Scientist: The target is a BRCT domain-containing protein from a Flavobacteriaceae bacterium: MNTKESLQGKAIVISGVFEKYSRKELKAIIGEGGGKASSSISKNTSFILAGDKMGPNKKLKAEELNIEMIGEEEFIKKYI
The starting antibody Fv, numbered sequentially along each chain, is: VH: QVQLQESGPGLVAPSQSLSITCTVSGFTRRFYDDNWVRQPPGKGLEWLGMIILVGFIRYNSALKSRLSISKDNSKSQVFLKMNSLHTDDTARYYCARFYYYDKDYWGQGTTLTVSS VL: DIVLTQSPASLSASVGETVTITCRASGNIGRRLAWYQQKQGKSPQLLVYYTSKLADGVPSRFSGSGSGTQYSLKINSLQPDDFGSYYCQHSNHEGVTFGGGTKLEIK

Colleague: Every structure and outcome here is a prediction, with no measured affinity behind it.

Scientist: Does heavy I52F disrupt association with the target?

Colleague: Yes, association is predicted to suffer. In CDR-H2, isoleucine rests against target Y21 and E25. Phenylalanine also reaches target I29, but heavy V54 loses its helix contacts, so the ring may crowd its neighbour.

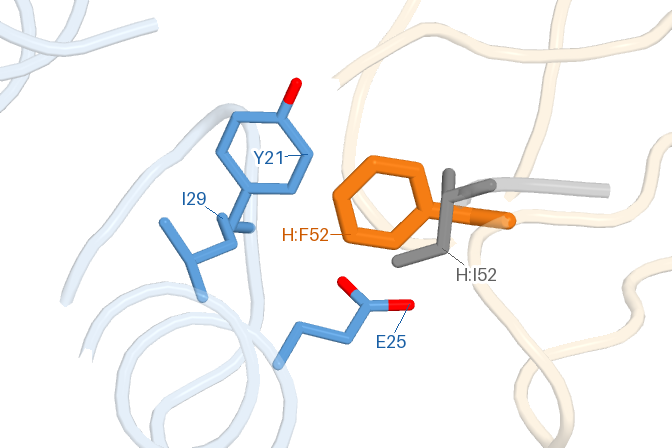
Heavy I52F beside target Y21, E25 and I29, with the old side chain gray, the new orange and target residues blue. These views use one predicted model apiece and draw its polar contacts as dashes; the text follows the consensus of the predictions, so the two can differ.

Scientist: Can you tell me whether heavy Y101R + light H93K damages the interface?

Colleague: No, predicted binding likely holds, though the running best stays. In CDR-H3, arginine gives up tyrosine's contacts with target E73 and K77. In CDR-L3, lysine keeps the backbone bond to target E19 and adds one to F18, perhaps compensating.

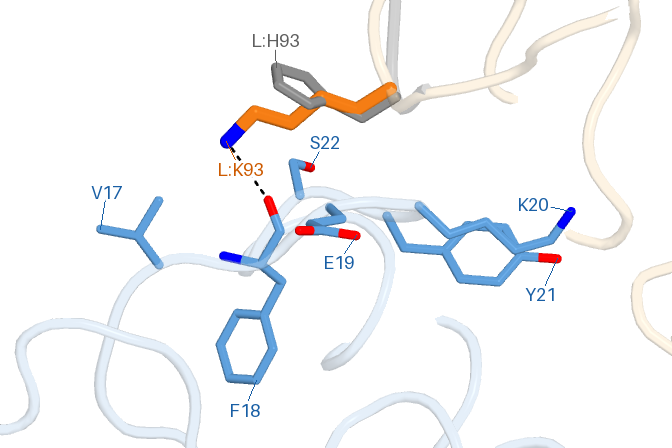
Light H93K beside target F18, E19 and Y21.

Scientist: What would you expect heavy Y100G to do to binding strength?

Colleague: Probably strengthen it, making this the running best. The CDR-H3 tyrosine lay against target K20 and I76, whereas glycine hydrogen-bonds to K20 through its backbone. Shedding the ring may let the loop settle closer.

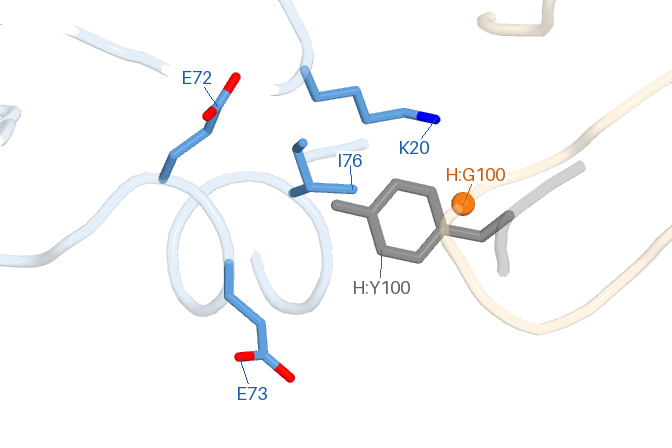
Heavy Y100G beside target K20 and I76.

Scientist: Does heavy R29H + heavy Y101R + light H93K disrupt association?

Colleague: Yes, the prediction is weaker, so we drop it. In CDR-H1, histidine loses arginine's hydrogen bond to the target N2 backbone. Heavy R101 pairs with target E73 but leaves K20 and I76, while light K93 again bonds to target F18. Those two swaps were harmless together earlier, but the running best has changed, so R29H is only a suspect.

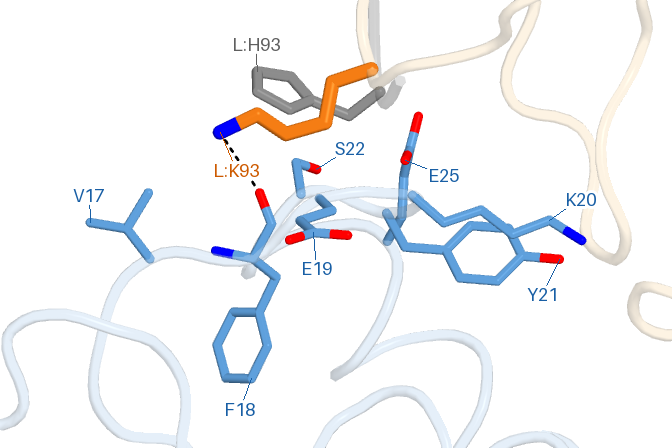
Light H93K beside target F18, E19, Y21 and S22.

Scientist: Would heavy D33M + heavy F56R + heavy Y101T damage the interface?

Colleague: Yes, predicted binding suffers badly, and no reliable pose emerges. The swaps remove CDR-H1's salt bridge to target K20, CDR-H2's ring against target K24, E25 and A28, and CDR-H3's ring against target K20, E73 and I76. Any of these losses could matter.

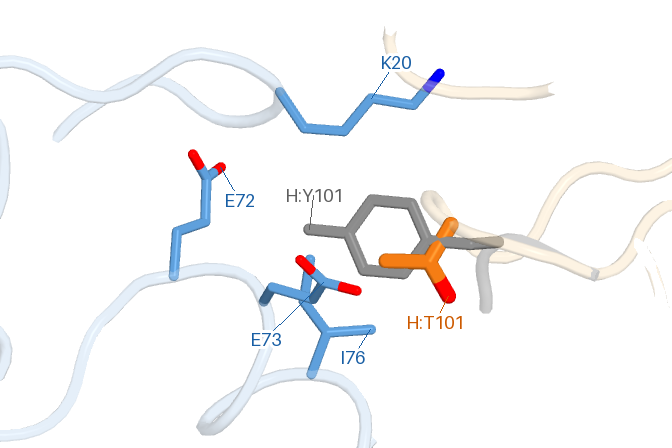
Heavy Y101T beside target K20, E73 and I76.

Scientist: What should heavy Y99V + light Y50F do to binding?

Colleague: It is predicted to strengthen it, and both swaps join the running best. In CDR-H3, valine gives up tyrosine's contacts with target I80, whose backbone now bonds to heavy R29. In CDR-L2, phenylalanine settles against target E73, which tyrosine only grazed. Either change could explain the gain.

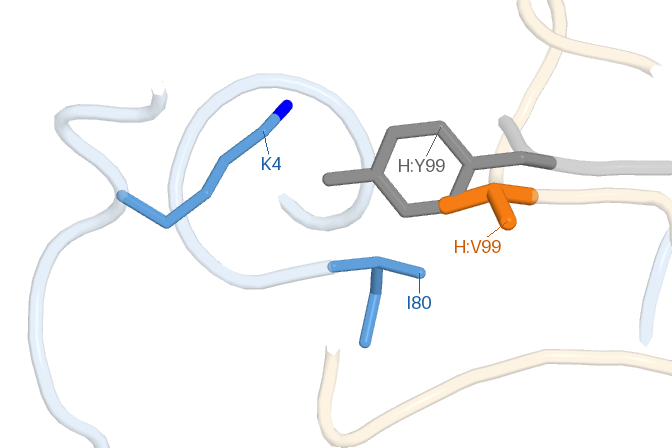
Heavy Y99V beside target K4 and I80.

Scientist: Does heavy R58N + heavy G100A disrupt association?

Colleague: Yes, severely in the prediction, which finds no convincing pose. Asparagine lacks the charge and reach that let this CDR-H2 arginine bind target E25 and the K20 backbone. Alanine might also crowd glycine's approach to K20, but the effects can't be separated.

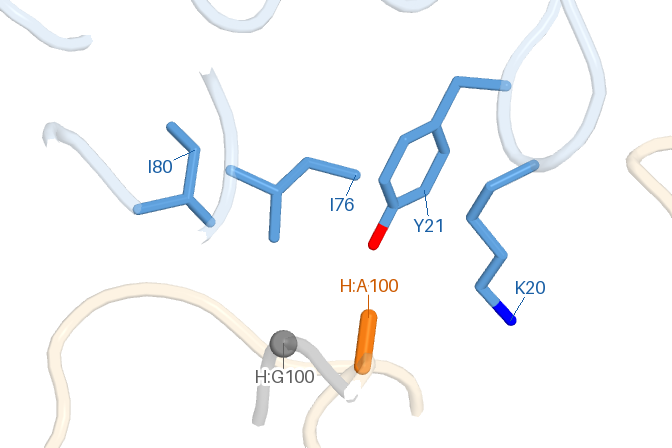
Heavy G100A beside target K20, Y21, I76 and I80.

Scientist: Does heavy G55T + light S91E + light H93Y harm the interface?

Colleague: No, it likely benefits predicted binding, and all three enter the running best. In CDR-L3, glutamate forms a salt bridge with target K20, where serine made no lasting contact. Tyrosine keeps the backbone bond to target E19 and leans on E19 instead of Y21. Heavy 55, in CDR-H2, has no stable contact either way. The added charge pair is a plausible but unproven cause.

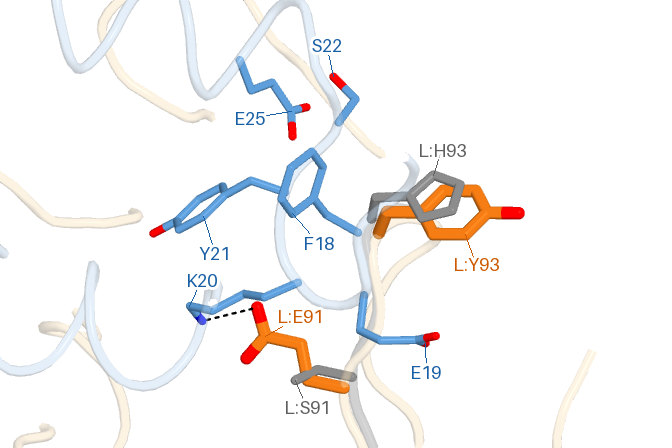
Light H93Y and S91E beside target E19, K20 and Y21.

Scientist: What do you expect from heavy D33Y + heavy F56N + light Y93W?

Colleague: Probably much weaker binding, with no dependable pose modelled. Heavy 33 again loses the charge that pairs with target K20, and heavy 56 its ring against the helix. Tryptophan adds bulk near target E19, to unknown effect.

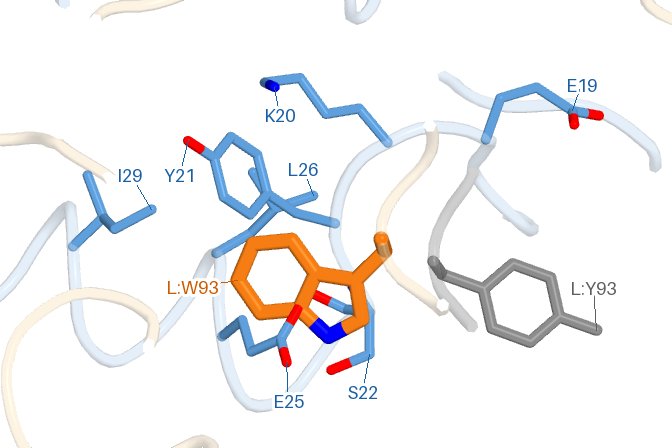
Light Y93W laid onto the earlier design's pose, beside target E19, K20 and Y21.

Scientist: Does heavy D33P + heavy L53M + light Y93D disrupt association?

Colleague: Yes, predicted association falls sharply, again without a trustworthy pose. Proline cannot reproduce aspartate's bonds to target K20 and Y21. Methionine replaces a CDR-H2 leucine lying against target A28, I29 and E32, and light D93 may repel target E19. Every heavy D33 replacement has fared badly, though always alongside other swaps.

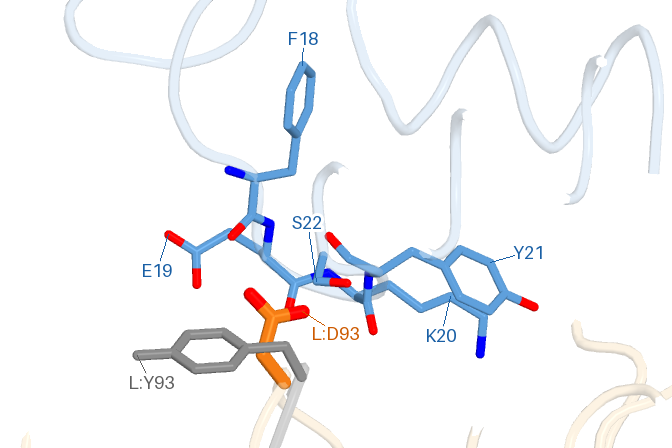
Light Y93D laid onto the earlier design's pose, beside target E19, K20 and Y21.

Scientist: Would heavy R30Q damage the interface?

Colleague: No, modelled binding holds, and the running best stands. Glutamine keeps this CDR-H1 position's hydrogen bond to the target E32 backbone, suggesting the charge is dispensable.

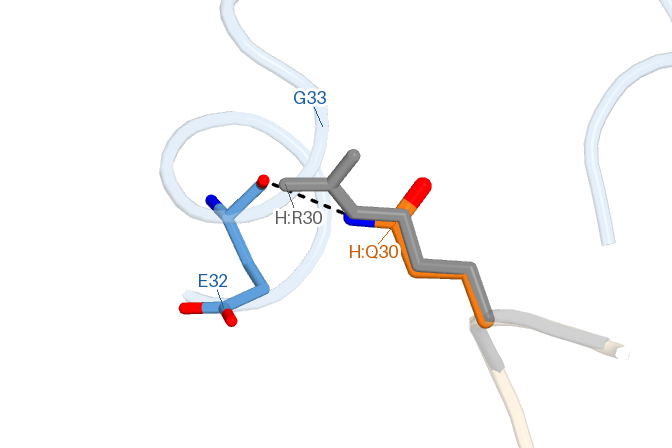
Heavy R30Q beside target E32 and G33.

Scientist: What, if anything, should light R32Y do to binding?

Colleague: Probably nothing, by the prediction, so arginine stays. CDR-L1 loses its salt bridge to target E19, but tyrosine still touches E19 and hydrogen-bonds to target E73. Light R31 also pairs with E73, and heavy R30 with target E32, so gains may offset losses.

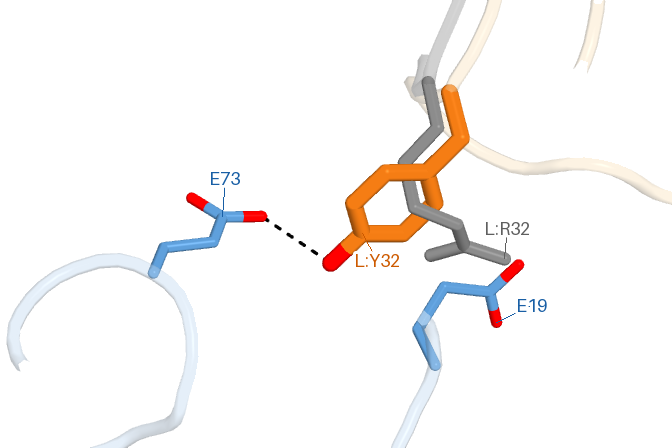
Light R32Y beside target E19 and E73.

Scientist: Does heavy G100I + light Y93E disrupt association?

Colleague: Yes, a large loss is predicted. Isoleucine presses on target K20 and I76, which glycine now only brushes, and heavy Y101 loses K20. Glutamate loses the backbone bond to target E19, hardly reaching it. Crowding and charge repulsion are both plausible.

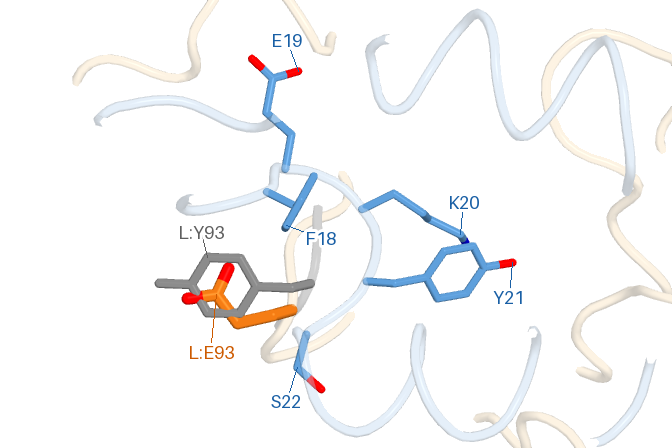
Light Y93E beside target E19 and K20.

Scientist: Can you say whether heavy I52T + light F50R hurts the interface?

Colleague: Yes, predicted binding likely suffers, so neither is kept. The smaller, polar threonine loses target Y21 and only skims E25, while heavy D33 loses its salt bridge to target K20. Arginine gains one with target E73, apparently not enough to compensate.

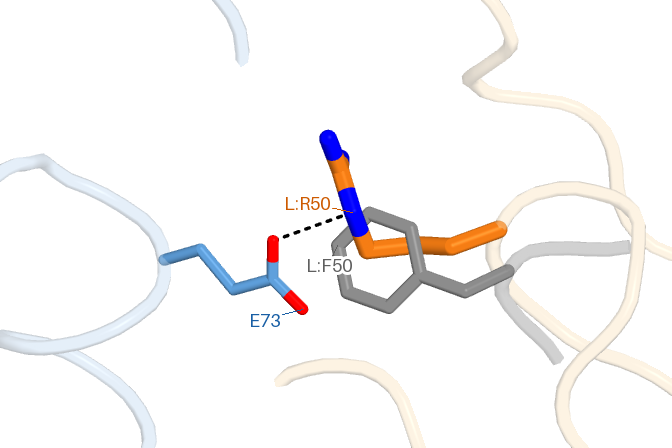
Light F50R beside target E73.

Scientist: What would heavy L53M + light Y93L do to binding strength?

Colleague: Probably nothing, in the model, leaving the running best unchanged. Methionine keeps target I29 and E32 but loses A28. Leucine trades the backbone bond for packing against target E19, K20 and Y21. This suggests L53M was not the main trouble in the round with D33P.

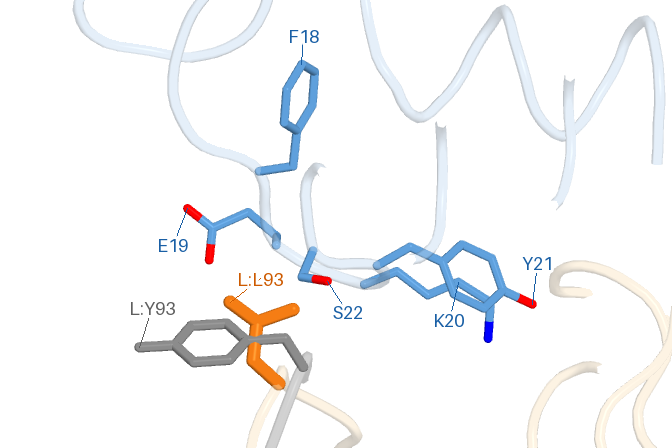
Light Y93L beside target E19, K20 and Y21.

Scientist: Does heavy R30K + light F50W disrupt association?

Colleague: No, predicted association is about the same, and neither is adopted. Lysine keeps the bond to the target E32 backbone, and tryptophan lies against target E73 as phenylalanine did.

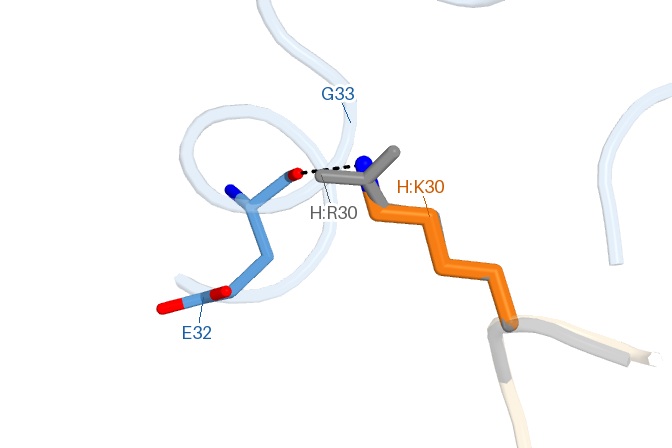
Heavy R30K beside target E32 and G33.

Scientist: Which design is best overall?

Colleague: The one carrying heavy G55T + Y99V + Y100G and light Y50F + S91E + H93Y, predicted to bind far better than the start: VH: QVQLQESGPGLVAPSQSLSITCTVSGFTRRFYDDNWVRQPPGKGLEWLGMIILVTFIRYNSALKSRLSISKDNSKSQVFLKMNSLHTDDTARYYCARFVGYDKDYWGQGTTLTVSS VL: DIVLTQSPASLSASVGETVTITCRASGNIGRRLAWYQQKQGKSPQLLVYFTSKLADGVPSRFSGSGSGTQYSLKINSLQPDDFGSYYCQHENYEGVTFGGGTKLEIK

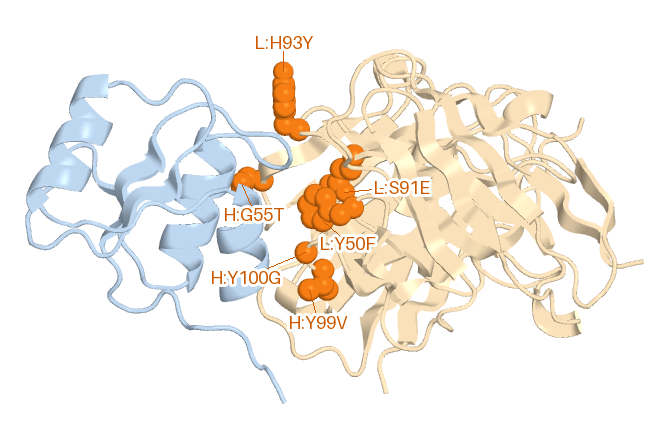
The final complex, with the target pale blue, the binder pale orange and side chains that differ from the start as orange spheres.

Scientist: What does this target want from a binder?

Colleague: The predictions favor acids at heavy 33 and light 91 around target K20, glycine at heavy 100, and heavy R58 pairing with target E25. They favor hydrophobic cover on the target's K24 to E32 stretch from heavy F31, I52, L53 and F56, with aromatic rings at heavy 101 and light 50 against target E73. Heavy 30 accepts several long hydrogen-bond donors, light 32 arginine or tyrosine, and light 93 tyrosine or leucine.

They disfavor a ring at heavy 52 and bulk at heavy 100. On evidence from combined swaps only, they also argue against shrinking heavy I52, replacing heavy D33, F56 or R58, and placing an acid at light 93, next to target E19.